Target, a DUF952 domain-containing protein from a Chloroflexota bacterium: MVVHTLQTLRYGDLIYHILPRADWKTAKKTGDYRPASLESQGFIHFSRAEQVLQVAENFYSGMKDLLLLTVAVDKLKDEVRYEDLLGEGQFFPHLYGPLNLDAVVAVDQFSLDDTGKFALPQKA

Starting design, a 65-residue minibinder: SEEARERAKEIVKEAIQPLHEAREEVHEALEENEDDDELERIERRLDIMIEDLMMLFLLLDARRR

Here is the predicted structure of the unmutated complex.
């Protein structure tokens, strides 16, 4: 399968974001989520389902009180582009605008499991 | 060398955690002093530094040799 560098709908309709609980609390107060990357890079970093755990292990090791947002792409007000900015063959979803909170379809605690590893939240 | 890249990558990863901790402390202070413009600016700068370190990690993680 050839993956396009911009705007592909073949990855599925859900994307994921790890953030501290405190940042989610702030976003709910203000009505949308505007992390620093939106200002400094022009987009919000998201992950495909299969990318979440590697992101957690690489960037959030040792963190407490993390949440995992599940976001429906078709509910977003701004454009998602799947981009491989480093040219390494891994395409990540990037949201080019603030996250409208009504696109968030699940908010789960994102913590270490009994073995000390990050694990995706279990659903029914 | 490949070993030097792996050592640098580990150092960058280890640097991210203390910045997260500093950022959490600034955020807690802002919850108590919502109108503190200096703390807001410091929090934003910490967020940017964390994002930059994450990008550096990815650059070092990329196999080039």

The binder's two helices lie across a mixed surface. The target offers nonpolar contact around F59, Y60, M63 and L86, a small patch at A36 and S37, and charges at D23, K25 and E39. All structures and binding effects here are computed, not measured. Each candidate is built from, and compared with, the best design so far, called the reference. Substitutions always refer to the binder.

## Candidate 1

L58M leaves the modelled interaction essentially unchanged. On helix 2, methionine keeps leucine's contacts with target F59 and L86 and reaches F92, while binder L59 loses touch with L86. Gain and loss may cancel, and the starting design remains the reference.

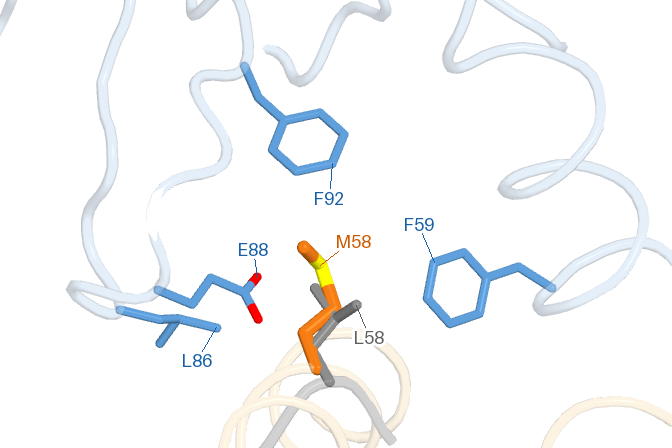
L58M near target F59, L86, E88 and F92, with the old side chain gray, the new one orange and target residues blue. In every panel, a dashed line is a polar contact in that particular model; the discussion ignores those that don't recur across predictions.

## Candidate 2

H27M/I48L/M54R/L58M is expected to enhance affinity. R54 preserves packing against target F59 and Y60 and adds a hydrogen bond to Y60, a combination suited to arginine's long stem and polar tip. L48 settles against target A36, and binder E51 gains a hydrogen bond to target H45. These gains apparently outweigh losing position 27's bond to target T26 and contacts with target L86 and E88. All four substitutions enter the reference.

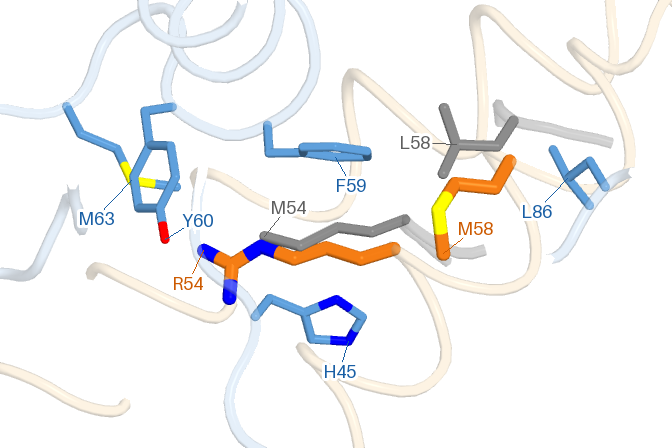
M54R and L58M beside target H45, F59, Y60 and L86.

## Candidate 3

With M27Y/E34I/E51K/F57I, the modelled interaction gets much weaker. No reliable pose emerges, so only the old contacts offer clues. The substitutions reverse the charge that met target H45, remove an aromatic ring from target N58 and F59, and give up a salt bridge to target K29.

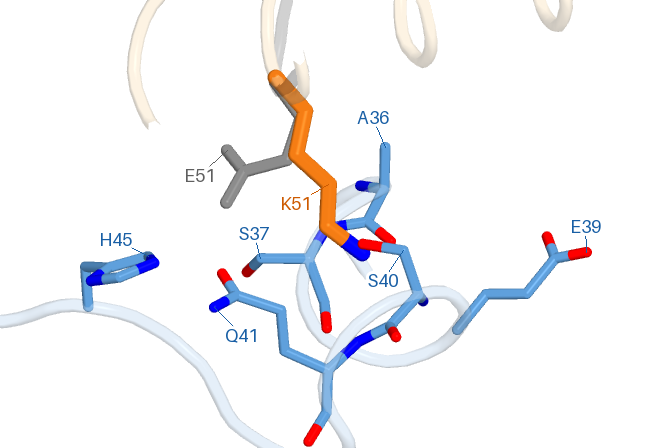
E51K overlaid on the reference pose, near target S37, Q41 and H45.

## Candidate 4

K13R/E31M/D47E/L48I probably reduces predicted affinity. Uncharged M31 cannot keep the salt bridge to target K25, and the longer E47 brings its negative charge near target D23. Either could be costly, whereas positions 13 and 48 keep their contacts.

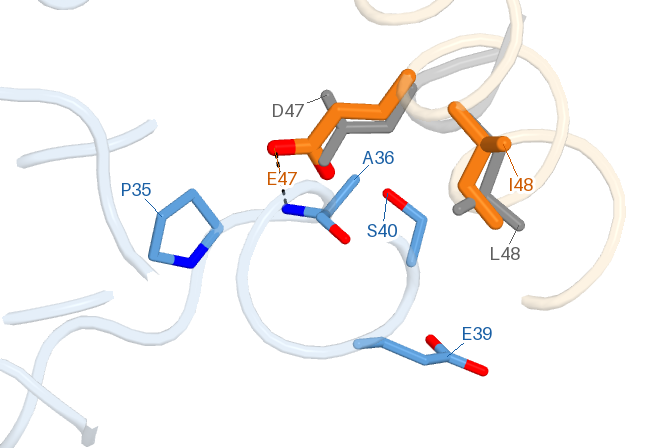
D47E and L48I beside target P35 and A36.

## Candidate 5

R44N weakens the modelled interaction. Arginine on helix 2 lies against target E39 and pairs with its charge; short, neutral asparagine hardly reaches it. Binder E51 also loses its bond to target H45. This single substitution suggests that length and positive charge are useful at position 44.

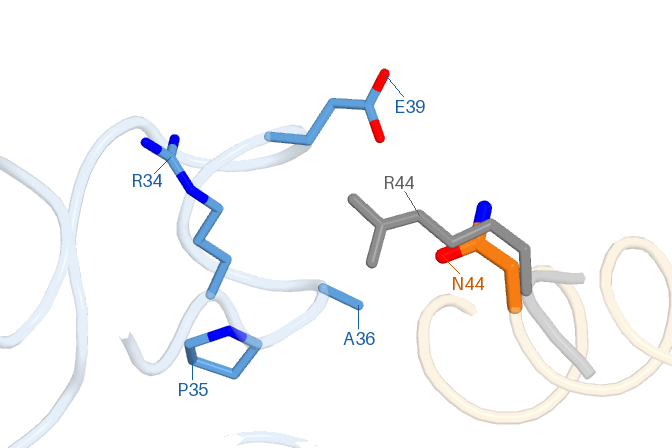
R44N near target A36 and E39.

## Candidate 6

Q17F is expected to enhance affinity. Glutamine on helix 1 touches only target G62, while phenylalanine covers both G62 and M63. Glycine leaves room for a flat ring and methionine offers a nonpolar partner, which plausibly explains the gain. F17 joins the reference.

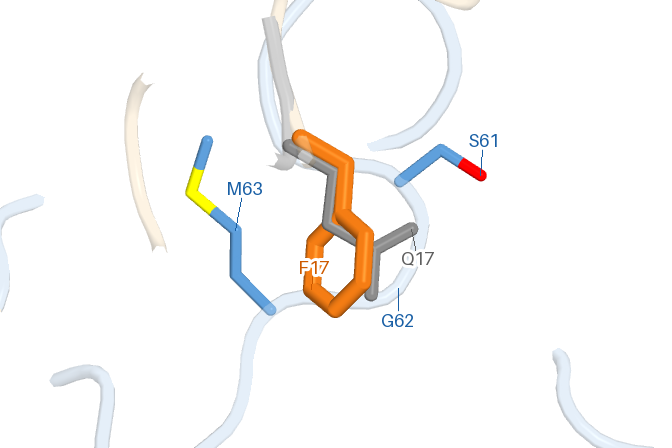
Q17F beside target S61, G62 and M63.

## Candidate 7

F17L/R44M/E51F/R54E is expected to reduce affinity sharply. The binder cannot be placed with confidence. It has lost the ring over target G62 and M63, the acid that bonded to target H45, and the arginine that bonded to the backbone of target F59. Their separate costs are unknown.

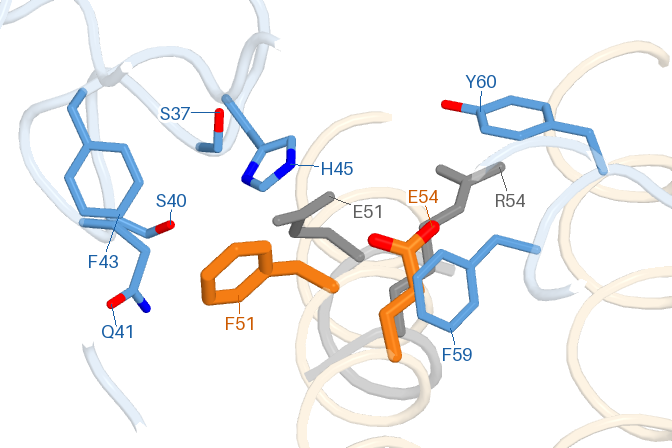
E51F and R54E with target S37, H45, F59 and Y60.

## Candidate 8

The modelled interaction gets weaker with M27L/R44K/L48N/M58A. K44 forms a salt bridge to target E39, but L27, N48 and A58 largely give up the packing on target A22, A36 and F59, respectively. One charge pair seems insufficient to offset the loss of several nonpolar contacts.

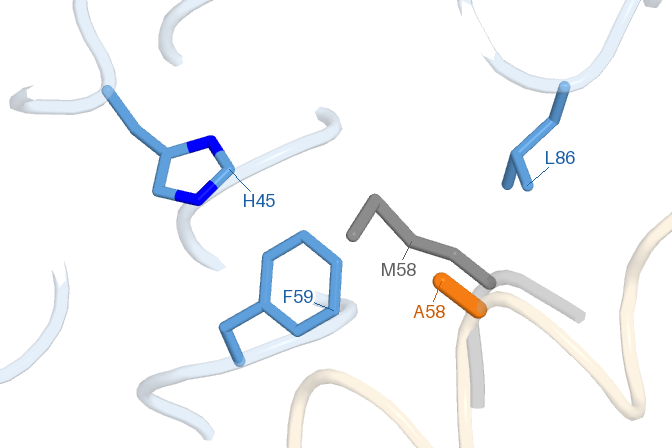
M58A near target H45, F59 and L86.

## Candidate 9

For L48G/E51R/M58A/R63I, predicted affinity falls steeply. The pose is too uncertain to assign new contacts. Glycine and alanine remove bulk that rested on target A36 and F59, and glycine may also destabilize helix 2. R51 puts a positive charge where an acid met target H45.

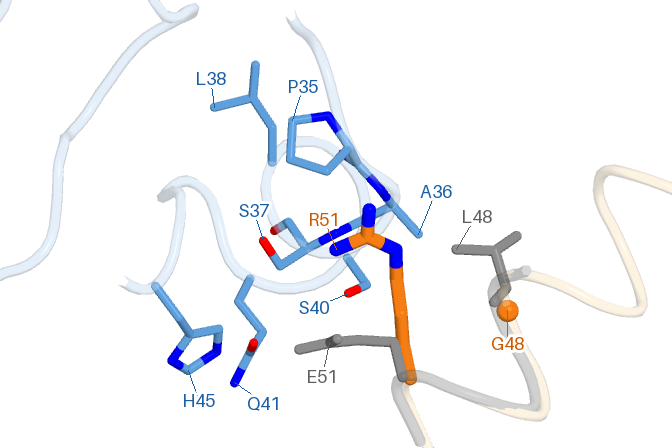
E51R and L48G overlaid on the reference pose, near target A36, S37 and H45.

## Candidate 10

K13Q makes little difference to the modelled interaction. Glutamine retains lysine's hydrogen bond to the backbone of target E57 and adds one to N58. A neutral donor thus appears adequate at this helix 1 position, but the reference keeps K13.

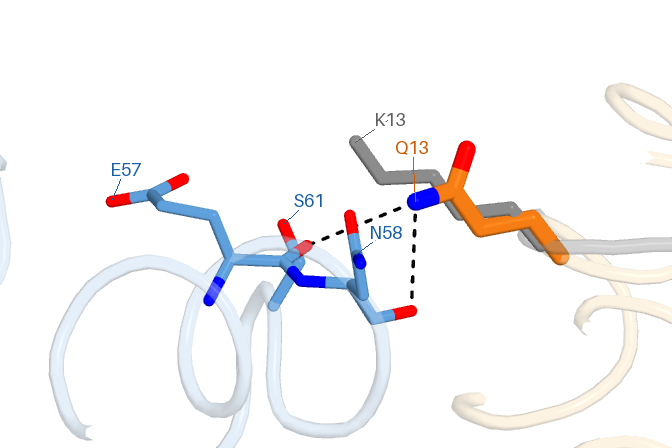
K13Q beside target E57, N58 and S61.

## Candidate 11

K13R/H20R/D47A/R54K makes the modelled interaction much weaker. R20 leaves target P20 and bonds to the F59 backbone, while K54 loses that backbone bond and the packing on target Y60, though it hydrogen-bonds to Y60. A47 retreats from target A36, and binder E51 loses target H45. With gains as well as losses, the contacts do not fully explain so large a drop.

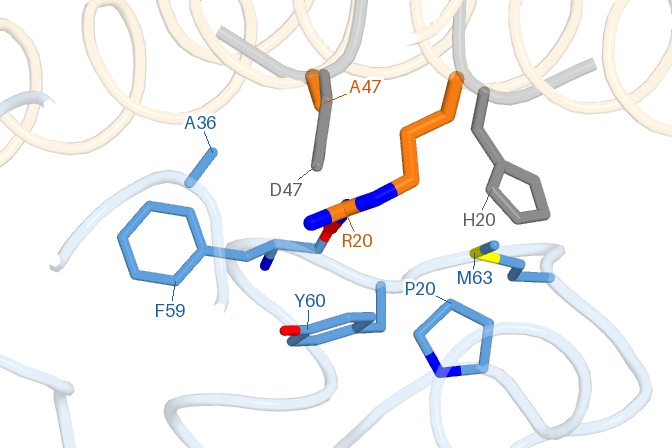
H20R and D47A with target P20, A36, F59, Y60 and M63.

## Candidate 12

A large loss of affinity is predicted for K13T/H20L/L59W/R63H. No dependable pose is available to explain it. Threonine may be too short to reach the target E57 backbone, and leucine may fit target P20 and M63 less well than histidine's flat ring. The bulk of binder W59 is another possible cause.

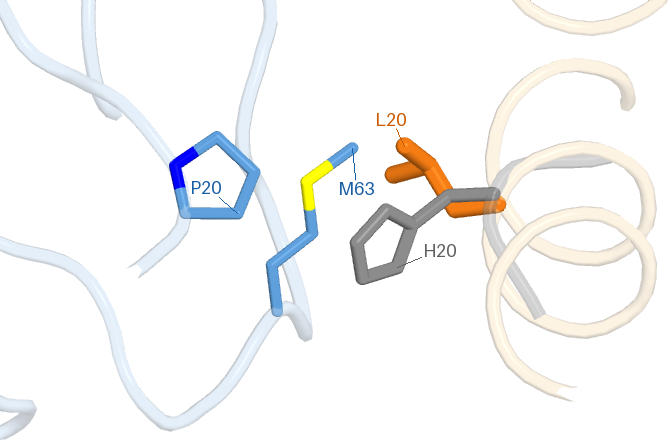
H20L overlaid on the reference pose, beside target P20 and M63.

## Candidate 13

With K13R/E24L/E51D/M55V, the modelled interaction gets stronger. R13 keeps the backbone bond to target E57 and adds a salt bridge to E57 and a hydrogen bond to S61. The shorter D51 trades target H45 for hydrogen bonds to S40 and Q41, and nestles against A36 and S37. L24 and V55 make only glancing contact.

The new polar bonds are a likely source of the gain, although K13R also appeared in less favorable combinations, without these extra bonds. All four substitutions pass into the reference.

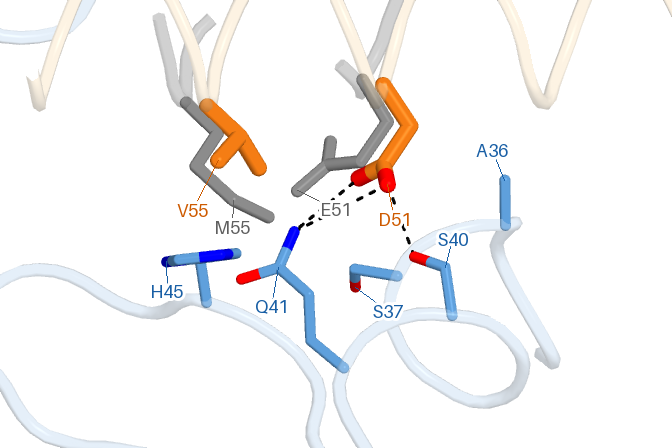
E51D and M55V near target A36, S37, S40, Q41 and H45.

## Candidate 14

R23Y/M27V/E31D/L48M is expected to reduce affinity greatly. Y23 replaces the salt bridge to target D23 with a hydrogen bond and packing, while the shorter V27 and D31 scarcely reach target A22 and K25. M48 adds contact with target S40, apparently too little to offset the loosening of helix 1.

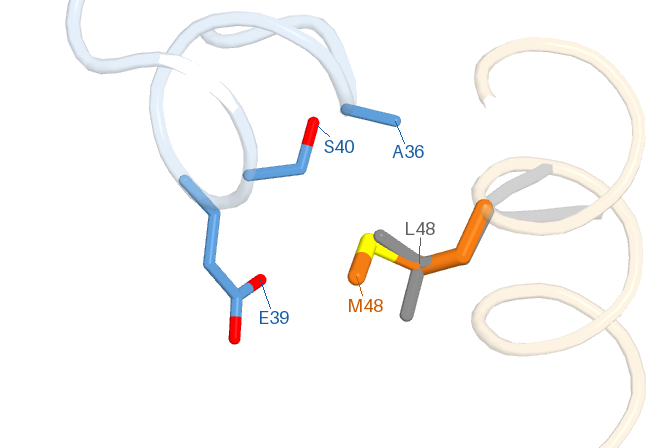
L48M beside target A36, E39 and S40.

## Candidate 15

The modelled interaction weakens greatly with R13K/R23K/D51E/R54M. K23 still pairs with target D23, but the other three substitutions restore starting residues and shed polar bonds: to target S61 and the E57 side chain, to S40 and Q41, and to the F59 backbone. Binder E43 and D47 also approach target D23, suggesting added repulsion.

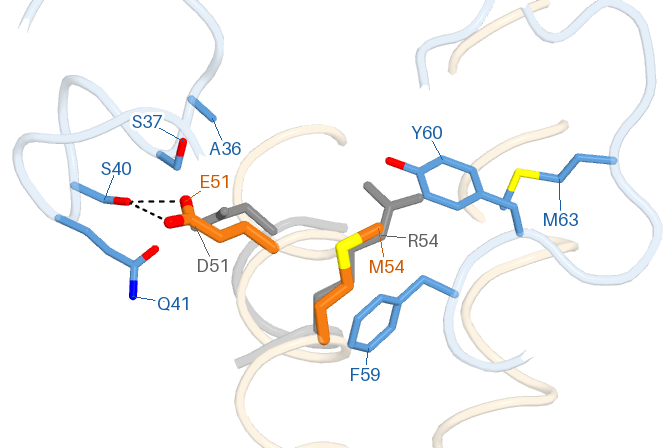
D51E and R54M with target S37, S40, Q41, F59 and Y60.

## Candidate 16

E31R/D47N/R54T/F57L sharply lowers predicted affinity. R31 presents a like charge to target K25, and the salt bridge disappears. T54 and L57 still touch target F59, but lose its backbone bond and the neighboring Y60 and N58. Binder R13 also loses hydrogen bonds, so the damage seems to spread beyond the substituted positions.

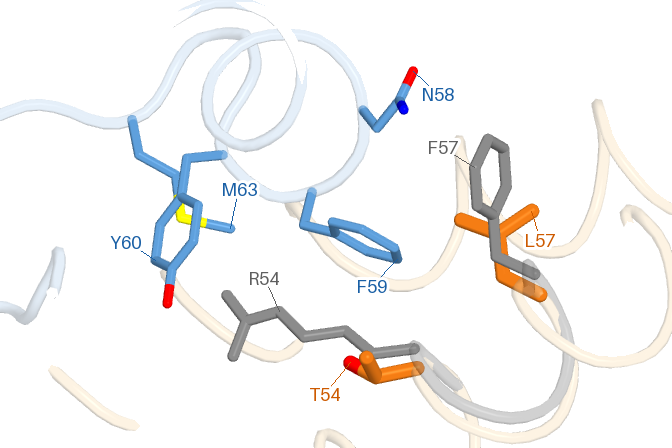
R54T and F57L beside target N58, F59 and Y60.

## Candidate 17

R23Q/L48F/F57L/R64H leaves the modelled interaction far weaker. Without a trustworthy pose, the cause is uncertain. Q23 cannot form a salt bridge to target D23, L57 offers target F59 no aromatic partner, and F48 may crowd target A36. Binder R64 had no stable contact to lose.

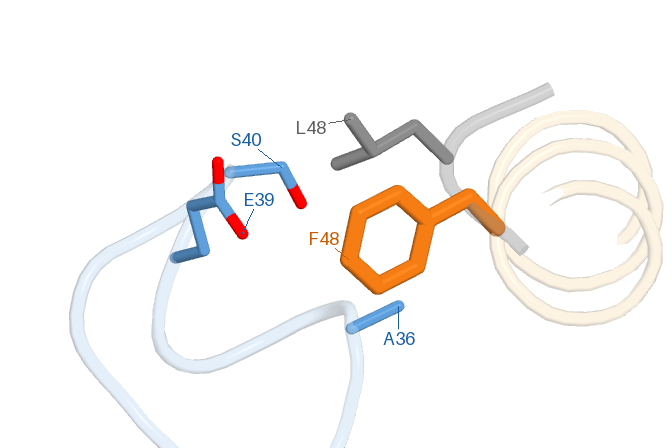
L48F near target A36, E39 and S40.

## Candidate 18

R44K/L48I/D51G/L59K is expected to reduce affinity substantially. K44 preserves the salt bridge to target E39, and position 59 had little contact to begin with. Glycine at 51, however, gives up the bonds to target S40 and Q41, and I48 draws back from target A36. This stretch of helix 2 probably loses its anchor.

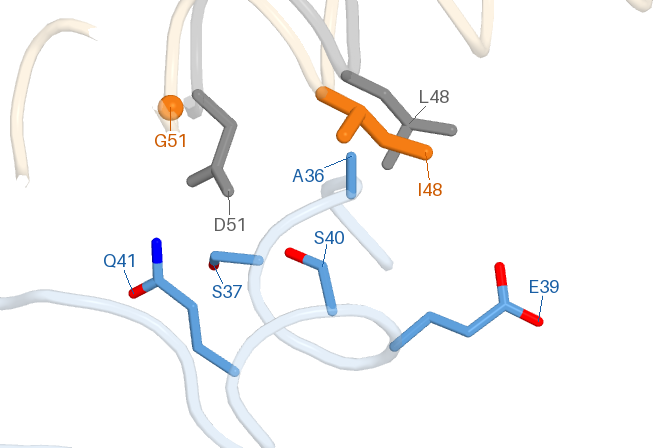
D51G and L48I with target A36, S37, S40 and Q41.

## What the target favors

The best design is candidate 13: SEEARERAKEIVREAIFPLHEARLEVMEALEENEDDDELERIERRLDLMIDDLRVLFMLLDARRR

It carries K13R, Q17F, E24L, H27M, I48L, E51D, M54R, M55V and L58M. Its modelled interaction is much stronger than that of the starting design, and its interface is predicted with confidence.

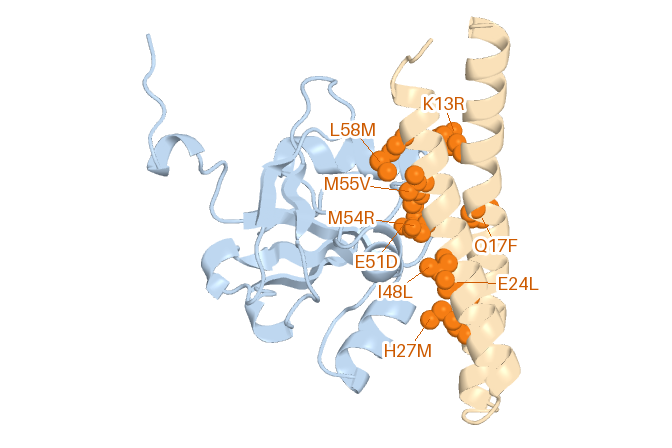
The final complex, with the target pale blue, the binder pale orange and side chains that differ from the start as orange spheres.

The predictions favor enclosing target F59 and Y60 with large side chains from helix 2: arginine at 54 for both packing and hydrogen bonding, phenylalanine at 57, and methionine or leucine at 58. On helix 1, they favor an aromatic ring at 17 over target G62 and M63, with H20 against target P20 and M63. Further along, binder M27 and L48 cover target A22 and A36.

Around this packing, the preferred polar residues are aspartate at 51 for target S40 and Q41, and a long hydrogen-bond donor at 13 for target E57. Positive side chains at 23 and 44 complement target D23 and E39, and glutamate at 31 complements target K25.

The predictions discourage removing or reversing the acid at 51, shrinking 54, 57 or 58, breaking the salt bridges, and bringing acids near target D23. Only positions 13, 17, 44 and 58 are tested alone, so the other preferences are inferences from substitutions made together.